Designing a minibinder against a bacterial flavin reductase-like protein

A single tryptophan stood out at the binding site on this bacterial flavin reductase-like domain-containing protein. It shared the site with a tyrosine, small hydrophobic residues and scattered charges. The binder was a 77-residue minibinder. All structures and effects on binding described here came from computational prediction, not laboratory testing.

Target sequence: MSHPIPSAAADAYRAAMRLWPSGVTIITMRGPDGPHGMTASAFTSVSVDPPMVLIVVDRRWRSHAHIEAAGAFCVNILGAGQSAWSDRFAGRHGEVPDRFAGIATAAALTGAPCLVDAVAWLDCTVAEAHPAGDHTVFLGRVVAAYARPDAPEPLIYHNTRYRGLGPVVTPPPG

Starting binder: RRRVRRAEADGVRMEVEQDEGVITIRLEADGKVYVAVLFLEDFDLDDYDITARREGDFVVVTIRRKGSDEERTMRLR

In silico complex, binder last:
Amino acid sequence: MSHPIPSAAADAYRAAMRLWPSGVTIITMRGPDGPHGMTASAFTSVSVDPPMVLIVVDRRWRSHAHIEAAGAFCVNILGAGQSAWSDRFAGRHGEVPDRFAGIATAAALTGAPCLVDAVAWLDCTVAEAHPAGDHTVFLGRVVAAYARPDAPEPLIYHNTRYRGLGPVVTPPPG
Amino acid sequence: RRRVRRAEADGVRMEVEQDEGVITIRLEADGKVYVAVLFLEDFDLDDYDITARREGDFVVVTIRRKGSDEERTMRLR
């Protein structure tokens, strides 16, 4: 049995992690009664050849079971104007009749739903699943990718706040 | 080896390029350009029928293996 970490250590860990900025994604997958999805910031590229990504999902979330059952998921990268989508898919799930209301979806090649108006989406099959503490790392093999023409700037998450991109940082004169 | 196929129908111009396992589908409709990329290991462009059509605000790409009844689609906007 691993030892639980002290409360102060857990708080310090969370405080440090809040300072790491990220994009915002919604991970979508087929569920037993239709599409399902969750907001996620734990996403990164893994490989170019073959094209692979990873996502990290709490084993207690319903999405975890849905990804396992479907064997596929779509990563939807959000734009700055889509923070309301992020909040919706990060909130309560079981009481909402249709979490996708007002959001255009389509089945991707794996059968996973994609959010058509996302900045970009990556349609993946689950290649591997690795337990990691209280989460599972899912490696996805990318089957199809699409980036929307004239896509808006991305949605950023930092220190519990949504942000857009700031100005381009240039070196000081000299 | 690189292969290219072109088609035009329903106001959609499509170019499909295959370079090994990478398939790039370029679509032009109403002055907009859409690009989707597929990564399919055992895909041979000569074995598939790829078509595109307009459907409301969407451009819909249909991918069907020749001789098969099954097809897959992508809806792009």

The tryptophan was target W121. In the starting complex, binder V37 and F39 formed backbone hydrogen bonds with target A145 and V143, pairing two strands. A second binder strand, from R72 to R77, lay against target L109, A106 and Y146. Each mutant was made from the incumbent, the best design so far, and compared with it. All edits were to the binder.

The first mutant combined V to I at position 35 with R to P at position 77. V35 had grazed the target, whereas R77 had formed a salt bridge with target D117. Predicted affinity declined from that of the incumbent. P77 kept a backbone hydrogen bond to target Y146 and rested against V116 and R148, but it had no charge to offer D117, a likely cost.

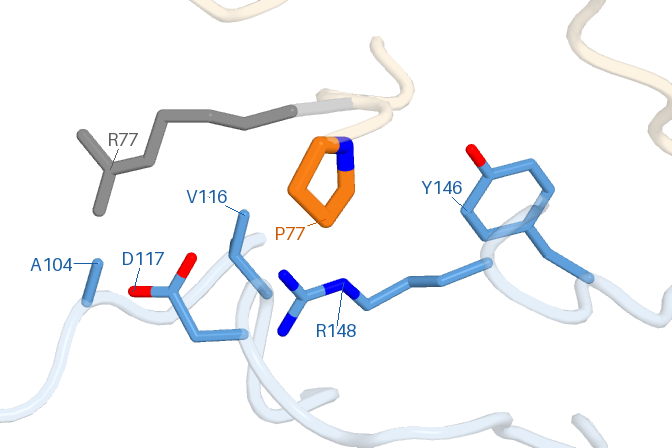
R to P at position 77 near target V116, D117, Y146 and R148, with the old side chain gray, the new one orange and target residues blue. Dashes in these pictures mark polar contacts in a single prediction; a bond that most other predictions lack is treated as absent in the text.

The next mutant carried A to Q at position 36, L to M at 38 and F to W at 39. A36 had made little contact, L38 had touched target L109 and A144, and F39 had covered target P51, V142 and V143. Modelled binding was diminished. Q36 only brushed the target, M38 lost A144, and W39 spread to A144 and A145. The larger ring evidently did not guarantee a better fit.

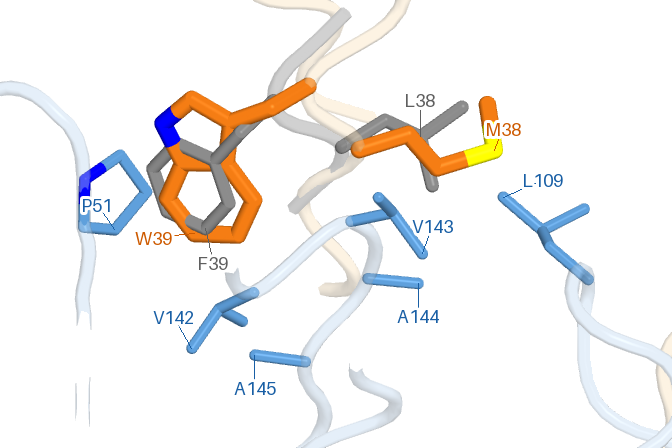
F to W at position 39 and L to M at 38, with target P51, L109 and V142 to A145.

Another mutant had K to R at position 32, Y to E at 34 and E to D at 41. K32 had grazed target P149, Y34 had lain against Y146 and P149, and E41 had paired with target R141. The computed outcome for binding was a steep decline. R32 found no steady partner and binder R77 lost its hydrogen bond to target Y146, although E34 gained one and D41 kept the salt bridge. An acid at 34 may have been unwelcome near target D150.

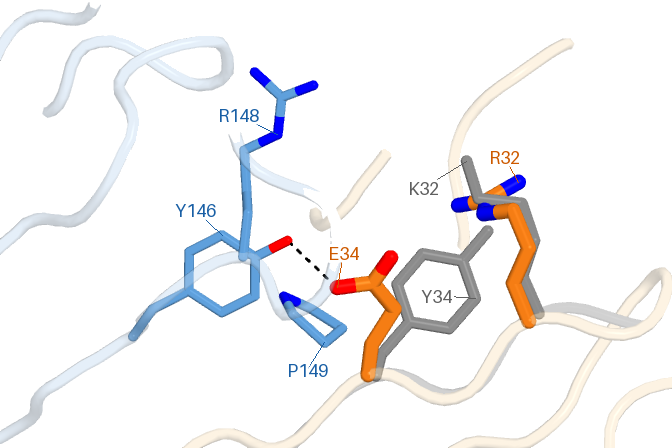
Y to E at position 34 and K to R at 32, with target Y146, R148 and P149.

V to A at position 37 and F to A at 39 shortened both strand-pairing residues. Predicted affinity fell below the incumbent's. The backbone hydrogen bonds survived, but A39 retained side-chain contact only with target P51, suggesting that strand pairing needed the support of hydrophobic packing.

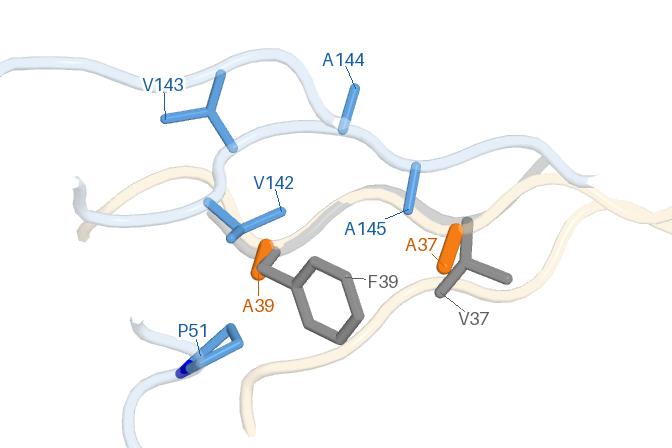
F to A at position 39 and V to A at 37, with target P51 and V142 to A145.

F to E at position 39 was next examined with L to F at 40 and R to W at 75. F39 had covered its hydrophobic patch, L40 had skimmed target V143, and R75 had touched A106. Modelled binding was greatly diminished. F40 reached target L109 and W75 stayed on A106, but E39 gave up packing with the valines and sat near target D49. Lost packing and charge repulsion probably both contributed.

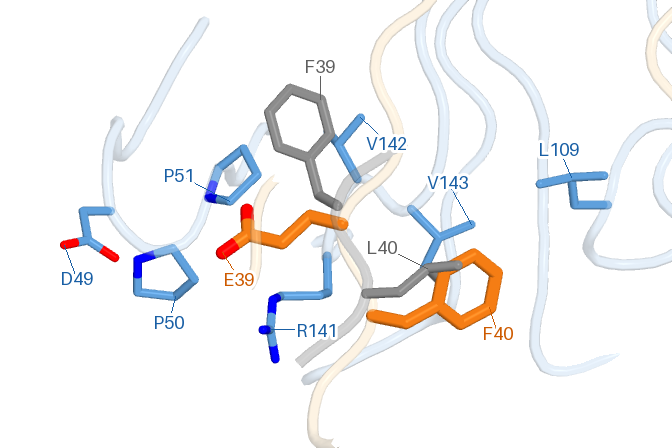
F to E at position 39 and L to F at 40, with target D49, P51, L109, V142 and V143.

L to E at position 76 and R to M at 77 altered the binder's tail, where L76 had leaned on target Y146 and R77 had paired with D117. The predicted result was a severe loss of binding. The binder could not be placed reliably, so new contacts could not be read. Removing a hydrophobic contact and a salt bridge together may have unmoored the tail.

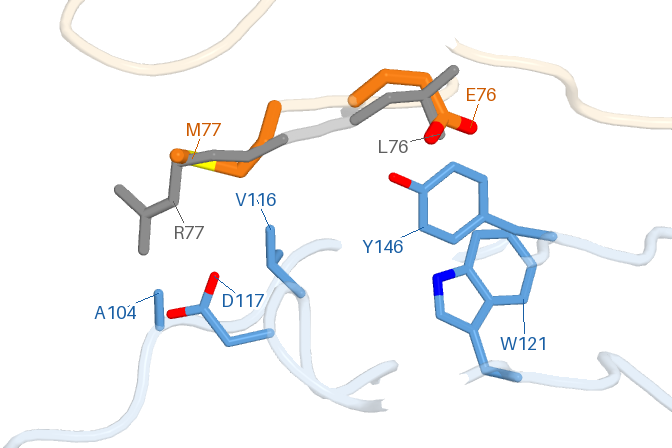
R to M at position 77 and L to E at 76, with target V116, D117, W121 and Y146.

F to I at position 39, on the hydrophobic patch, came with T to L at 73, which had grazed target A107 and L109. Computed affinity dropped relative to the incumbent. I39 touched the same residues as the phenylalanine, and L73 stayed peripheral. The contacts did not explain the decline, though a branched side chain may fit this patch less well than a flat ring.

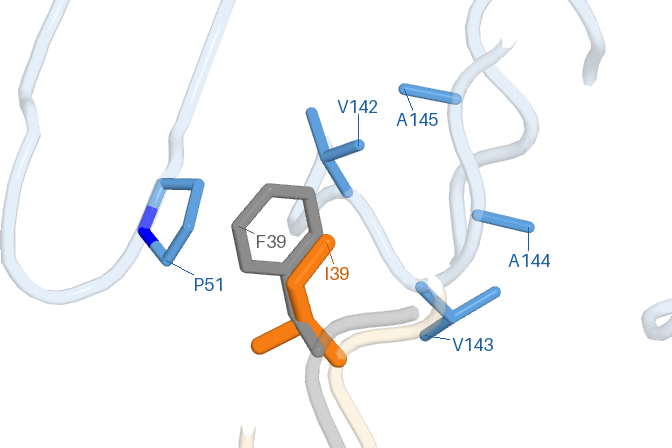
F to I at position 39, with target P51 and V142 to A145.

F to L at position 39 was paired with M to F at 74. F39 had rested on target P51, V142 and V143, and M74 on L109. Predicted binding was sharply weakened. L39 kept those partners and F74 reached target W121, but binder L38 lost its packing and R77 its backbone hydrogen bond. The ring at 74 may have crowded its neighbors.

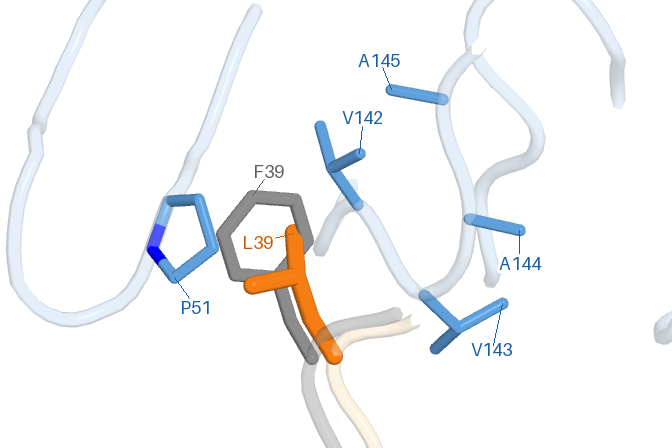
F to L at position 39, with target P51 and V142 to A145.

The following mutant had A to L at position 36 and R to H at 72. A36 had only skimmed target A145 and Y146, while R72 had touched L109. The modelled outcome for binding was an improvement, and both edits entered the incumbent. L36 reached target W121, and H72 stayed against L109, which now met binder L40 in place of L38. Leucine probably covered a hydrophobic surface that alanine was too short to reach and glutamine too polar to suit, though neither edit was tested alone.

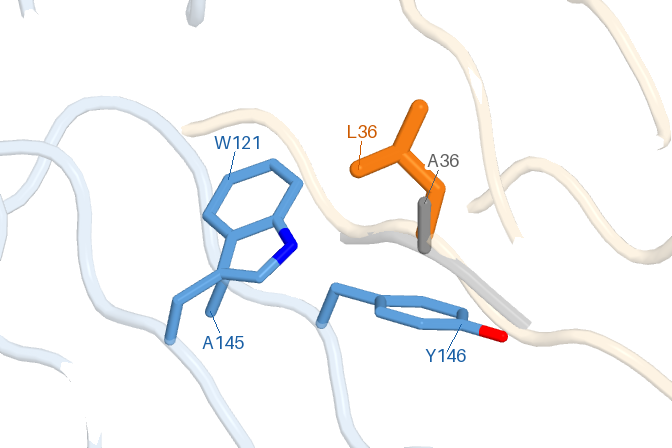
A to L at position 36, with target W121, A145 and Y146.

V to I at position 33, F to M at 39 and R to Y at 77 were then combined. V33 had grazed target P149, F39 had covered its patch, and R77 had paired with D117. Predicted affinity fell far below the incumbent's. M39 added contact with target A144, and Y77 lay against V116, D117 and R148, but the salt bridge was gone. Broader contact apparently could not replace the ring and the charge.

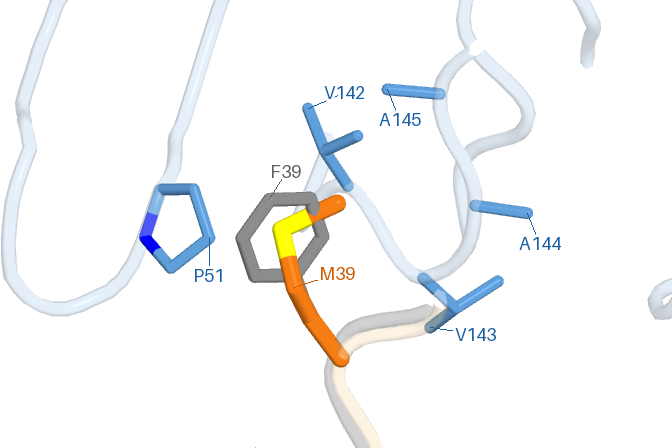
F to M at position 39, with target P51 and V142 to A145.

A further mutant carried Y to R at position 34, V to T at 35 and M to I at 74. Y34 had lain against target Y146 and P149, while V35 and, in this incumbent, M74 made only glancing contact. Computed binding was enhanced, and all three edits were carried forward. R34 kept the tyrosine's partners, T35 stayed marginal, and I74 settled against target L109 and W121. Binder K32 now met target P149 and paired with D150. Positive charge near that aspartate and closer hydrophobic packing were both plausible contributors.

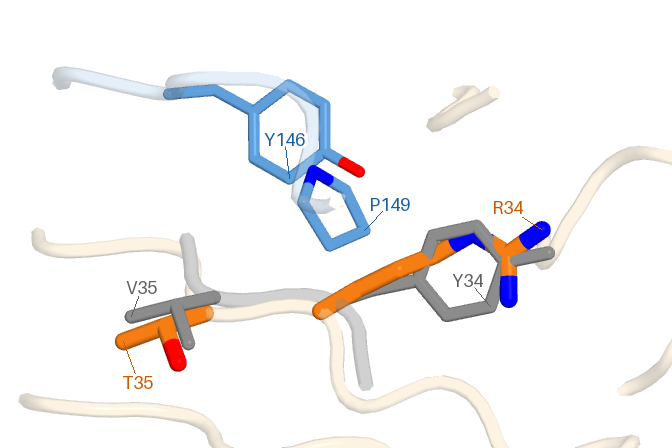
Y to R at position 34 and V to T at 35, with target Y146 and P149.

V to A at position 37, E to F at 41 and R to E at 77 changed a strand-pairing residue and the partners of target R141 and D117. The predicted consequence for binding was a large decline. A37 kept its backbone hydrogen bond, but F41 made no steady contact. E77 paired with target R148 while facing the like charge of D117, probably a poor exchange for the original salt bridges.

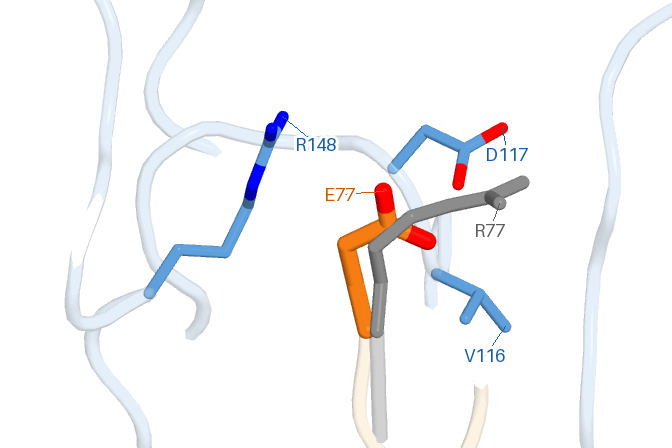
R to E at position 77, with target V116, D117 and R148.

Next came L to F at position 38, F to Q at 39 and F to I at 58. L38 had touched target L109 and A144, F39 its usual patch, and F58 target V116. Modelled affinity slipped below the incumbent's. F38 kept its partners, but Q39 retained only the backbone hydrogen bond, I58 scarcely reached V116, and binder E41 lost its salt bridge. Reduced hydrophobic coverage was a likely cause.

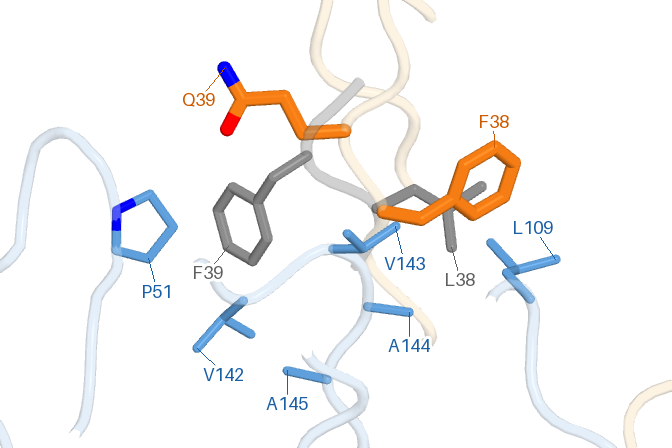
F to Q at position 39 and L to F at 38, with target P51, L109 and V142 to A145.

K to D at position 32, L to A at 36 and L to F at 76 replaced residues that had engaged target D150, W121 and Y146, respectively. Predicted binding was strongly diminished. D32 had no steady partner and A36 fell short of the tryptophan. F76 still touched Y146, but binder R77 lost its hydrogen bond there. The result was consistent with useful roles for K32 and L36, without isolating either.

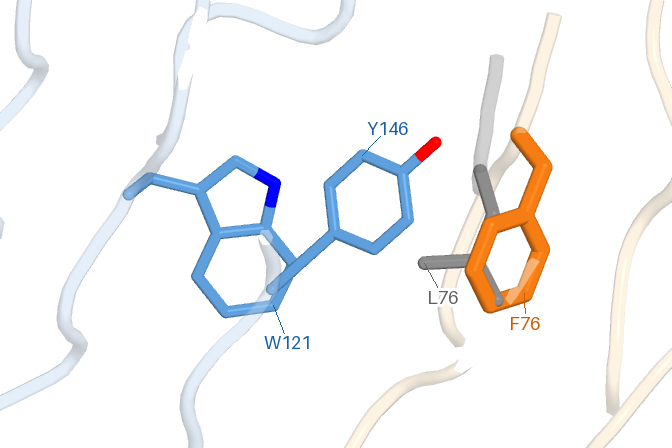
L to F at position 76, with target W121 and Y146.

T to M at position 73 accompanied I to M at 74. T73 had brushed target A107, and I74 had sat against L109 and W121. The computed outcome for binding was essentially no change, and the incumbent stayed. Both methionines made only light contact, suggesting that isoleucine at 74 had not by itself driven the earlier gain.

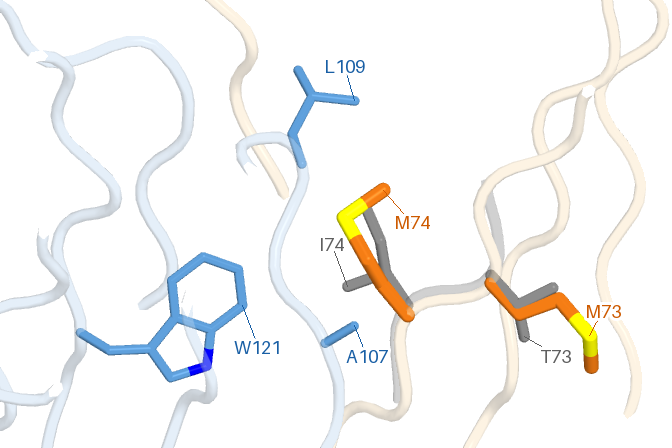
I to M at position 74 and T to M at 73, with target A107, L109 and W121.

The best design therefore carried R34, T35, L36, H72 and I74. Its interface was modelled with confidence, and it was predicted to bind better than the starting binder.

Final binder: RRRVRRAEADGVRMEVEQDEGVITIRLEADGKVRTLVLFLEDFDLDDYDITARREGDFVVVTIRRKGSDEEHTIRLR

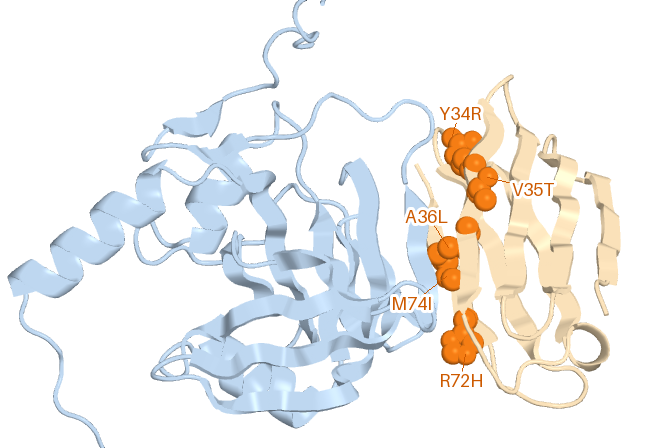
The final complex, with the target pale blue, the binder pale orange and side chains that differ from the start as orange spheres.

For this target, the predictions favored a binder strand paired through positions 37 and 39 and supported by hydrophobic side chains. Phenylalanine at 39 suited target P51, V142 and V143: every mutant replacing it fared worse, though each carried other edits. The preferred design placed leucine at 36 against target W121, leucines at 38 and 40 by L109, phenylalanine at 58 on V116 and leucine at 76 on Y146. Position 74 accepted isoleucine or methionine.

Around this core, the predictions favored complementary charges: arginine at 77 for target D117, an acid at 41 for R141, and basic residues at 32 and 34 toward P149 and D150. They argued against acids at binder positions 32, 34, 39, 76 and 77, against extra aromatic bulk at 74 or 76, and against trading a salt bridge for a wider spread of contacts.